# Substitutions in a Minibinder Against a Bacterial Helix-Turn-Helix Transcriptional Regulator

Target regulator: MKSNISGCSVEEAMRLLGGRWRLLIASYLIDGPRRFNDLRRDMPGISQRSLTLDLRALEEAGLVKRTVYPTAPVKVEYELTPDGERLKPVVEVMKEFGLWVKGKAPD

Starting 72-residue minibinder: SFLERVYERLRRLIRRGEPGEEAVVEDLDDLFDEEDDDDAVDAGAVLQQAVIEAPPDEAEDVLDRLYAALSQ

This is the structural model for those sequences.
Amino acid sequence: MKSNISGCSVEEAMRLLGGRWRLLIASYLIDGPRRFNDLRRDMPGISQRSLTLDLRALEEAGLVKRTVYPTAPVKVEYELTPDGERLKPVVEVMKEFGLWVKGKAPD
Amino acid sequence: SFLERVYERLRRLIRRGEPGEEAVVEDLDDLFDEEDDDDAVDAGAVLQQAVIEAPPDEAEDVLDRLYAALSQ
């Protein structure tokens, strides 16, 4: 990962949170661990490919942790890490802006 | 079964020399998108990720051993 010599913090944030789905995924993890298909059900229109790659990116950034429970049958859960909890206020600001956007759109 | 179909797709990709994350996720997308059983999806995801993470020269052995364990 190349560093941003310009020092633009928004650019750094967007390298982690870019795309349609990553911040939305984080929003659904705020209330606790979720399985892969829980997240798919929450986000109609996301493909398995998009969800897998975006979860991987969030995991590689240290914002999401994947836990495999070695039960029968096996269970996999995703949850925010302590660093990922820093996304909570970001999600809240984005929701507020989204509400403002919805208020501008014609019904 | 769903897990058997995931196994066969992964084995094919390994034998073609394509066990990388993007190739694997692209190839299996339709199978995972159609599967509604949470336990099946989780088991398939364990198998998929193990192949992606394995060294290329160990990927098929990892796949075979893990599939056997998950299929019990």
């Amino acid at each position: 990962m190349k560093s941003n010599i310009s020092g633009c913090s928004v650019e750094e944030a967007m390298r982690l949170l870019g795309g349609r789905w990553r911040l939305l995924i984080a929003s659904y993890l705020i209330d606790g661990p979720r399985r892969f298909n829980d997240l798919r059900r929450d986000m109609p229109g996301i493909s398995q490919r998009s969800l897998t790659l975006d979860l991987r990116a969030l995991e590689e950034a240290g914002l999401v942790k994947r836990t495999v429970y070695p039960t029968a049958p096996v269970k996999v859960e995703y949850e925010l890490t302590p660093d990922g909890e820093r996304l909570k206020p970001v999600v809240e600001v984005m929701k507020e802006f989204g509400l403002w956007v919805k208020g501008k759109a014609p019904d | 079964s769903f897990l058997e179909r995931v196994y066969e797709r992964l084995r094919r990709l390994i034998r073609r020399g394509e066990p990388g994350e993007e190739a694997v996720v692209e190839d299996l997308d339709d199978l995972f998108d159609e599967e509604d059983d949470d336990d099946a999806v989780d088991a398939g995801a364990v198998l998929q990720q193990a192949v992606i993470e394995a060294p290329p020269d160990e990927a098929e052995d990892v796949l075979d051993r893990l599939y056997a364990a998950l299929s019990q």

The target site was rich in positive charge, with Arg35, Arg40, Arg41, Arg49, Arg56 and Arg66. It also offered nonpolar surface at Phe36, Leu53, Val74, Val76 and Tyr78. All structures and outcomes were computed, not measured by experiment.

Each mutant was built from and compared with the current lead, the best design so far. Residues below belong to the binder unless assigned to the target.

## 1. Leucine in place of Ala45

Ala45, in helix 3, only grazed target Arg66. In silico, leucine raised affinity, and this mutant became the current lead. Leu45 packed against target Phe36 and made a backbone hydrogen bond with target Arg66. Its longer side chain probably reached nonpolar surface that alanine could not.

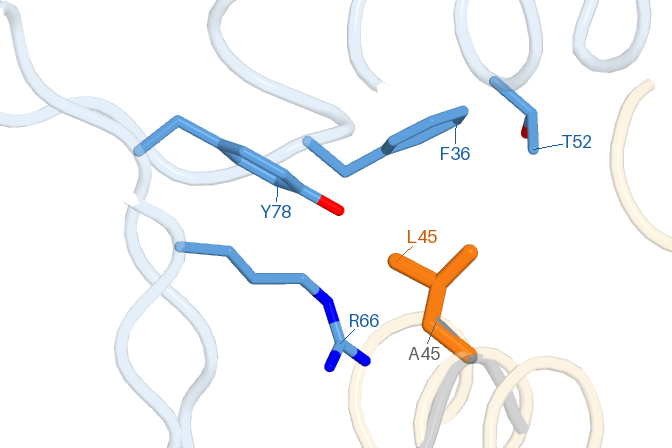
Leucine (orange) in place of Ala45 (gray), with target Phe36, Arg66 and Tyr78 (blue). Each close-up shows one of several predicted models, with close polar atoms joined by dashes; a bond that most other predictions lack is treated as absent in the text.

## 2. Aspartate in place of Glu35, asparagine of Asp38, methionine of Gln48

Loop residue Glu35 made a backbone hydrogen bond with target Asn37. In helix 3, Asp38 paired with target Arg41 but lay near the target's own Asp38, while Gln48 hydrogen-bonded to target Gln48. The model indicated a stronger interface, and all three substitutions were kept.

Asn38 hydrogen-bonded to target Asp38 and Arg41, whereas Asp35 and Met48 made little contact. Relief of charge repulsion was a plausible cause, though no substitution was tested alone.

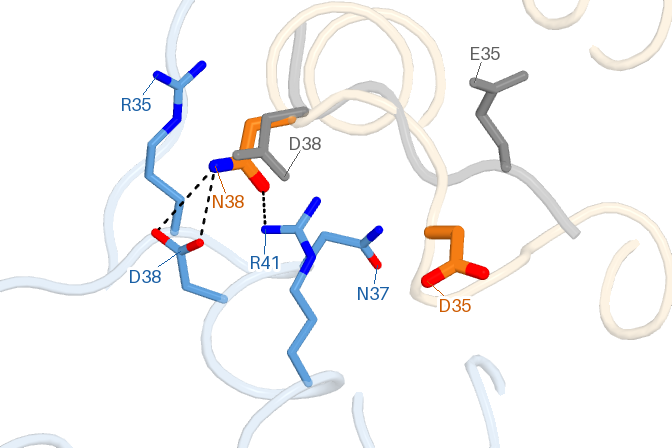
Asparagine in place of Asp38 and aspartate of Glu35, with target Asn37, Asp38 and Arg41.

## 3. Lysine in place of Glu26

Glu26, in helix 2, formed a salt bridge with target Arg49. Predicted affinity stayed about level, so the current lead stood. Lys26 still rested against that arginine, and Glu22 took over the salt bridge, perhaps offsetting the charge reversal.

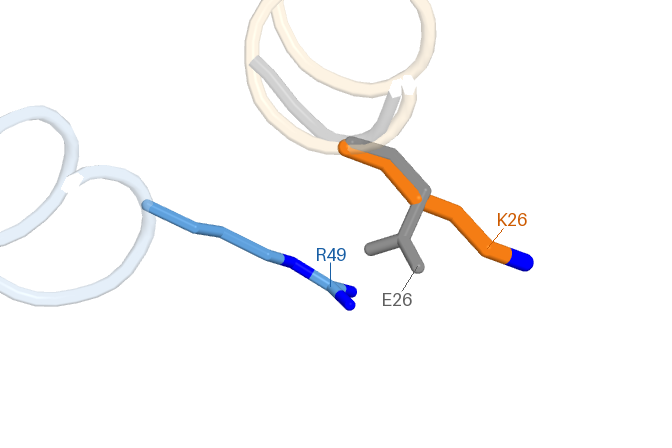
Lysine in place of Glu26, with target Arg49.

## 4. Leucine in place of Glu21, asparagine of Asp29, tyrosine of Asp37

In helix 2, Glu21 paired with target Arg56, and Asp29 hydrogen-bonded to the backbone of target Gln48 and Arg49. Loop residue Asp37 brushed target Arg41. The computed verdict on binding was unfavorable.

Leu21 packed without a salt bridge, Asn29 kept only the backbone bonds, and Tyr37 found no steady partner. Removing three negative charges near a basic site probably weakened attraction.

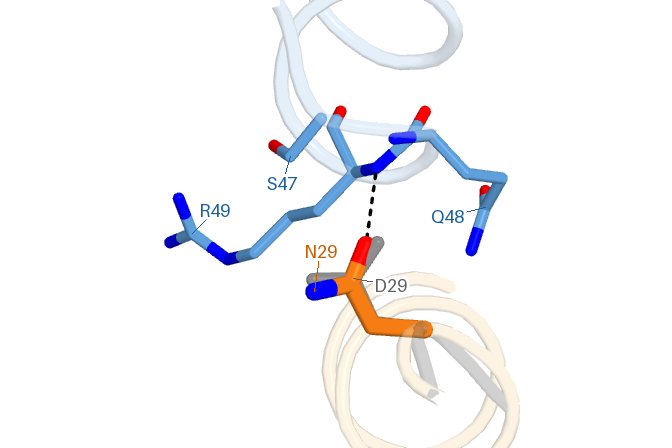
Asparagine in place of Asp29, with target Ser47, Gln48 and Arg49.

## 5. Aspartate in place of Glu26

This substitution shortened the acid paired with target Arg49. Expected affinity was similar to that of the current lead, which was retained. Asp26 preserved the salt bridge. Together with the lysine result, this suggested a tolerant position.

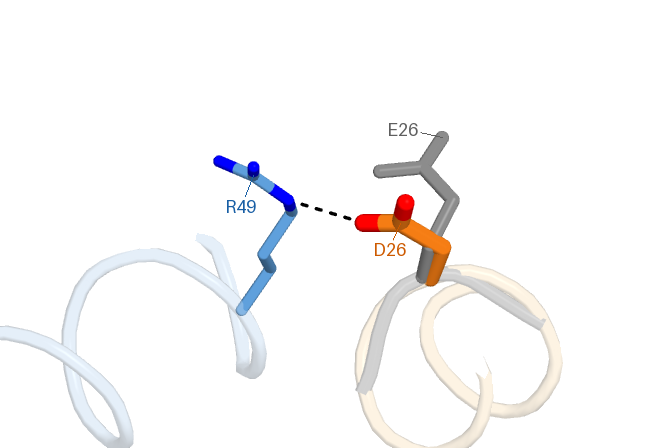
Aspartate in place of Glu26, with target Arg49.

## 6. Serine in place of Asn38

Asn38 lay against target Arg35 and hydrogen-bonded to target Asp38 and Arg41. In silico, serine lowered affinity. Ser38 scarcely reached these partners, and Asp33 and Glu34 lost backbone bonds with target Asn37. Serine was probably too short to sustain the network.

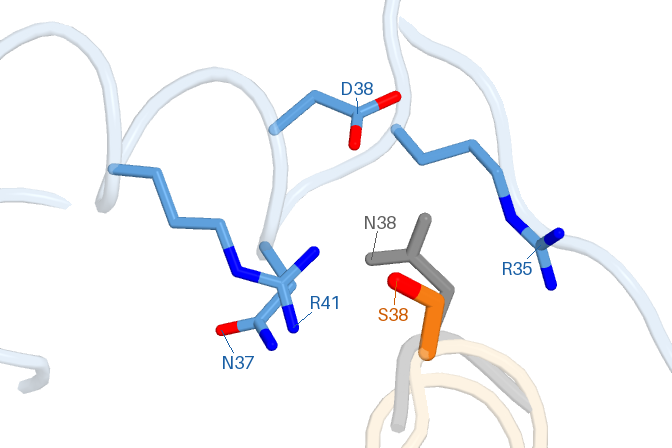
Serine in place of Asn38, with target Arg35, Asp38 and Arg41.

## 7. Tyrosine in place of Asp39

Asp39, in helix 3, formed a salt bridge with target Arg35 and touched target Pro73. The modelled interface weakened. Tyr39 contacted both residues, but aromatic packing apparently could not replace the charge pair.

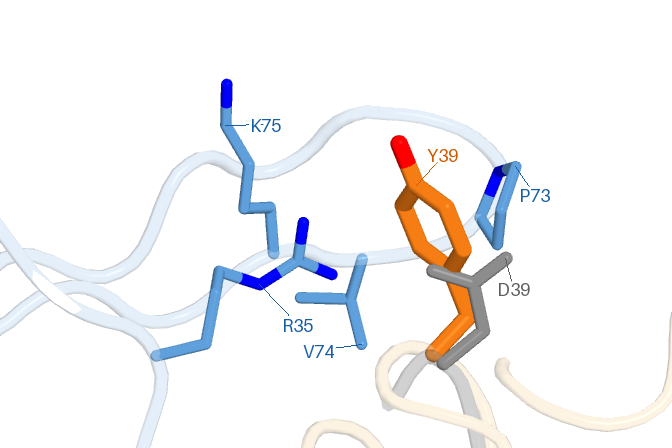
Tyrosine in place of Asp39, with target Arg35 and Pro73.

## 8. Glutamate in place of Leu28, tryptophan of Asp37, valine of Ala43

Leu28 (helix 2), Asp37 (loop) and Ala43 (helix 3) lightly touched target Gln48, Arg41 and Val74, respectively. Predicted affinity sank far below the current lead's. No reliable binding arrangement emerged, so contacts could not explain the loss. Added charge or bulk may have disturbed the binder's fold.

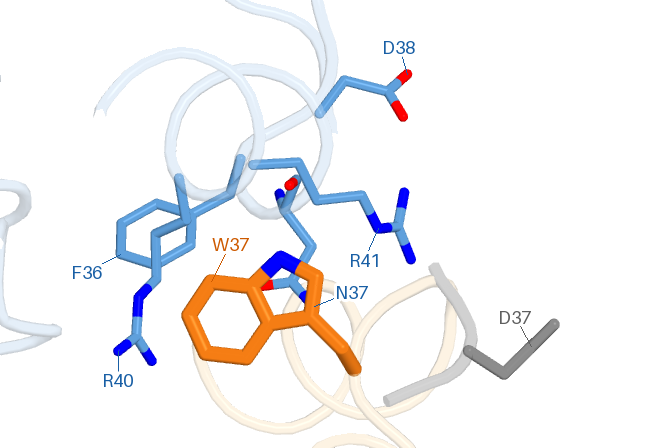
Tryptophan in place of Asp37, overlaid on the current lead's pose, with target Asn37 and Arg41.

## 9. Leucine in place of Phe32

Loop residue Phe32 packed against target Gln48 and made a backbone hydrogen bond with target Arg40. The predicted effect on binding was unfavorable. Leu32 still touched both, but Val25 and Asp29 lost hydrogen bonds with target Gln48 as other contacts formed there. The ring may have helped organize this region.

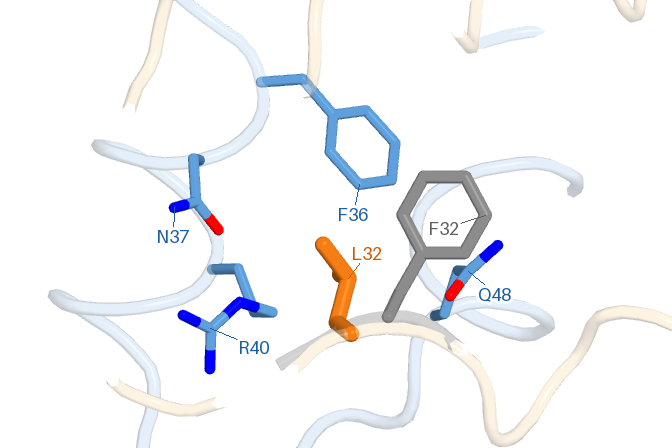
Leucine in place of Phe32, with target Arg40 and Gln48.

## 10. Arginine in place of Glu21, glutamine of Asp36, phenylalanine of Asp42

Glu21 paired with target Arg56, and loop residue Asp36 made backbone bonds with target Asn37 and Arg41. Asp42, in helix 3, bridged target Arg35 and the backbone of target Val76. Expected affinity was far lower than the current lead's.

The mutant could not be placed with confidence. Losing three acids plausibly spoiled the charge match, but their individual effects were unresolved.

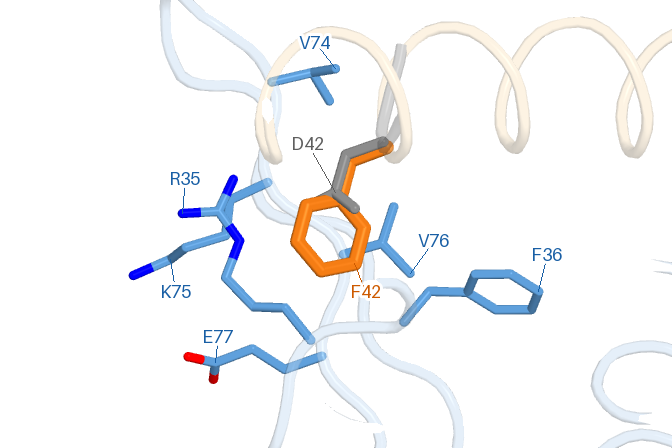
Phenylalanine in place of Asp42, overlaid on the current lead's pose, with target Arg35 and Val76.

## 11. Glutamate in place of Asp42

Besides its salt bridge and hydrogen bond, Asp42 packed against target Lys75 and Val76. In silico, glutamate lowered affinity sharply. Glu42 kept both polar interactions but left target Lys75, and Val41 lost target Phe36. These modest changes did not fully explain the drop, though the position seemed to require aspartate's shorter reach.

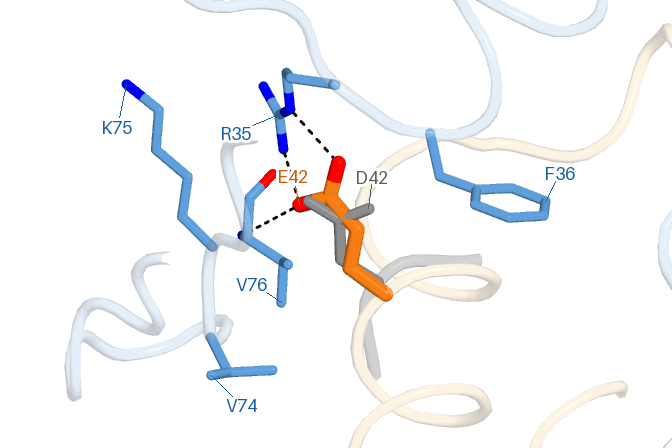
Glutamate in place of Asp42, with target Arg35, Lys75 and Val76.

## 12. Glutamate in place of Asp29, arginine of Leu45, glutamine of Leu70

Asp29 held target Gln48 and Arg49, Leu45 touched target Phe36, and Leu70, in helix 4, met target Val74. The model indicated a much weaker interface.

Glu29 lost aspartate's hydrogen bonds, and Gln70 made little contact. Arg45 stayed against target Phe36 and hydrogen-bonded to target Thr52 and Tyr78. The lost bonds or a charge on nonpolar surface could have been responsible.

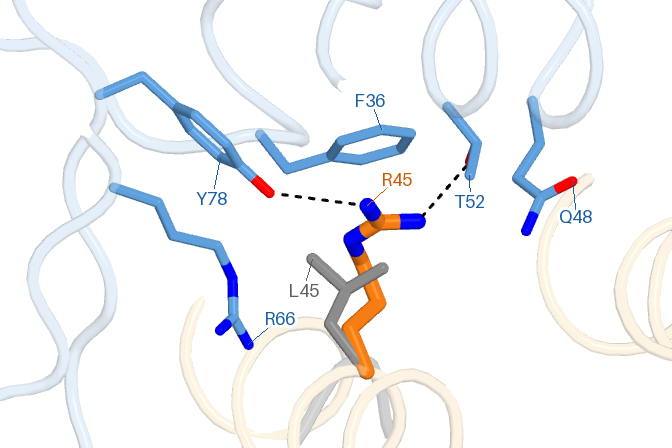
Arginine in place of Leu45, with target Phe36, Thr52 and Tyr78.

## 13. Lysine in place of Leu28, phenylalanine of Asp42, tryptophan of Gln49

Leu28 grazed target Gln48, and Asp42 engaged target Arg35 and Val76. Gln49, in helix 3, contacted target Arg56 and Arg66. Computed affinity fell far below the current lead's, and no dependable complex emerged. Losing Asp42 was a likely contributor, given its sensitivity in mutant 11, but the other substitutions could also have mattered.

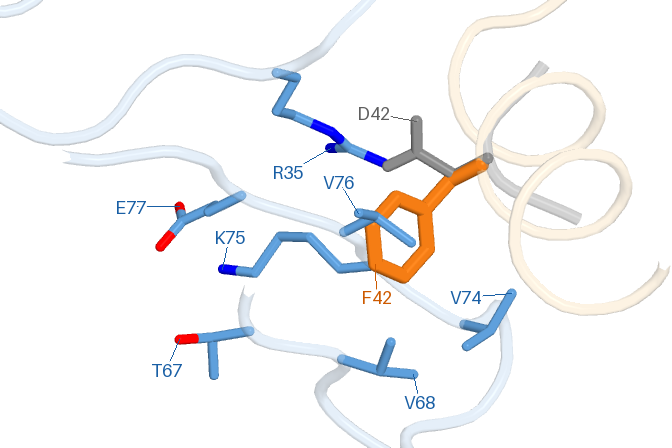
Phenylalanine in place of Asp42, overlaid on the current lead's pose, with target Arg35, Val68 and Val76.

## 14. Leucine in place of Gln49

Gln49 hydrogen-bonded to target Arg56 and leaned on target Arg66. The computed verdict on binding was favorable, and this mutant became the current lead. Leu49 packed against both arginines, while Leu45 gained contact with target Tyr78. Arginine has a hydrocarbon stem, and covering such surface probably outweighed the lost hydrogen bond.

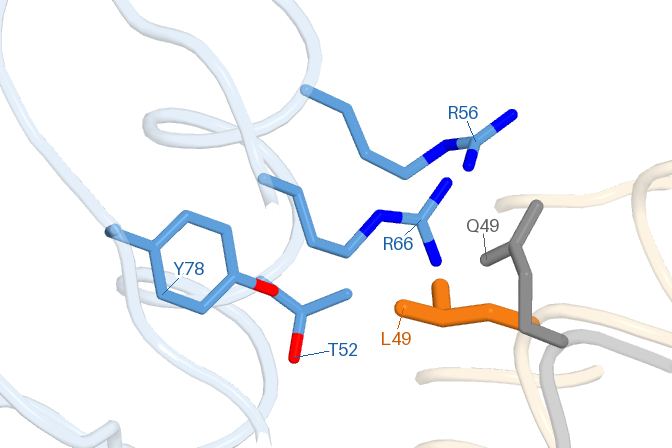
Leucine in place of Gln49, with target Arg56, Arg66 and Tyr78.

## 15. Glutamate in place of Asp35, isoleucine of Val46, proline of Ile52

Asp35 brushed target Asn37. In helix 3, Val46 packed against target Val74, and Ile52 grazed target Arg56. Predicted affinity was lower than the current lead's.

Glu35 gained backbone bonds and Ile46 also reached target Val76, but Asp33 and Glu34 lost bonds with target Asn37. Pro52 had no steady contact. Lacking an amide hydrogen, it may have distorted the helix, although its effect was not isolated.

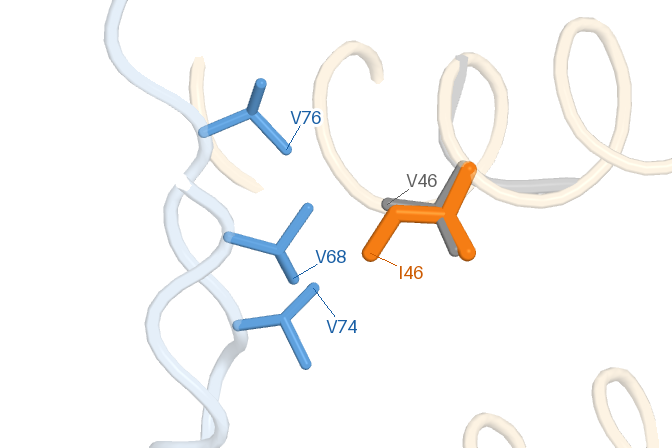
Isoleucine in place of Val46, with target Val68, Val74 and Val76.

## 16. Glutamine in place of Leu70

Leu70 rested on target Val74. In silico, glutamine left affinity essentially unchanged, and the current lead stood. Gln70 nearly lost the contact, suggesting that this packing was dispensable and that mutant 12 had suffered mainly from its other substitutions.

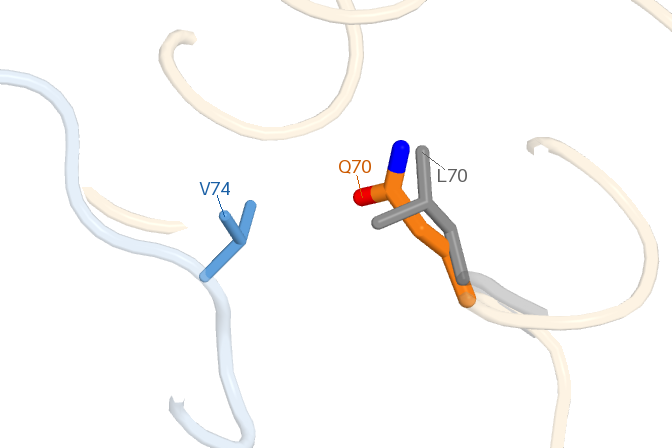
Glutamine in place of Leu70, with target Val74.

## 17. Tyrosine in place of Val25

Val25, in helix 2, sat against target Arg49, Thr52 and Leu53. The modelled interface weakened greatly. Tyr25 kept these contacts and hydrogen-bonded to target Arg56, but Glu21 lost its packing against target Leu53 and Arg56. The ring was probably too bulky for this space.

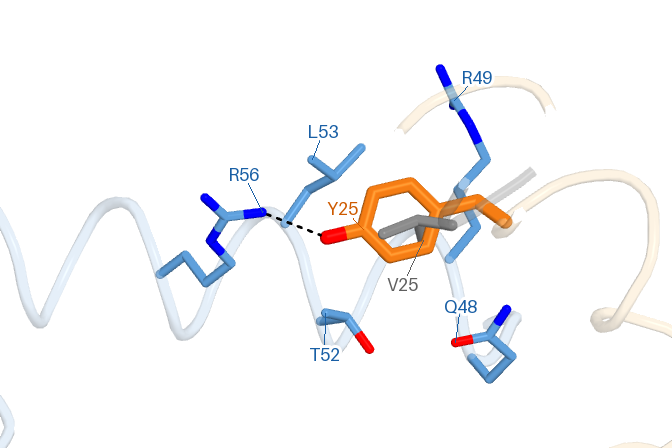
Tyrosine in place of Val25, with target Arg49, Thr52, Leu53 and Arg56.

## The final design and the target's preferences

Mutant 14 was the best overall, with predicted binding far better than the starting design's. It carried Asp35, Asn38, Leu45, Met48 and Leu49.

Final sequence: SFLERVYERLRRLIRRGEPGEEAVVEDLDDLFDEDDDNDAVDAGLVLMLAVIEAPPDEAEDVLDRLYAALSQ

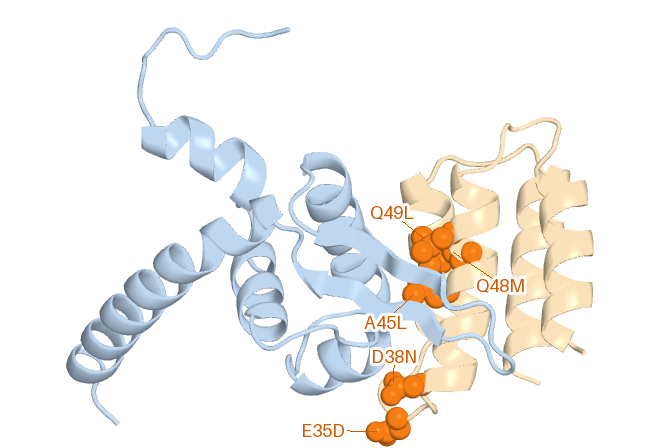
The final complex, with the target pale blue, the binder pale orange and substituted side chains as orange spheres.

The predictions favored an acidic binder with well-fitted nonpolar side chains. In helix 3, they favored aspartates at 39 and 42 facing target Arg35, and a neutral amide at 38 beside target Asp38. Leucine suited position 45, against target Phe36 and Tyr78, and position 49, against target Arg56 and Arg66. Elsewhere, compact Val25 and aromatic Phe32 were preferred. Glu21 and Asp29 also appeared useful, though they were changed only in combinations, while positions 26 and 70 tolerated the substitutions tried.

The predictions argued against stripping away interface acids, lengthening Asp42, shortening Asn38, enlarging Val25 and, less certainly, placing proline within helix 3.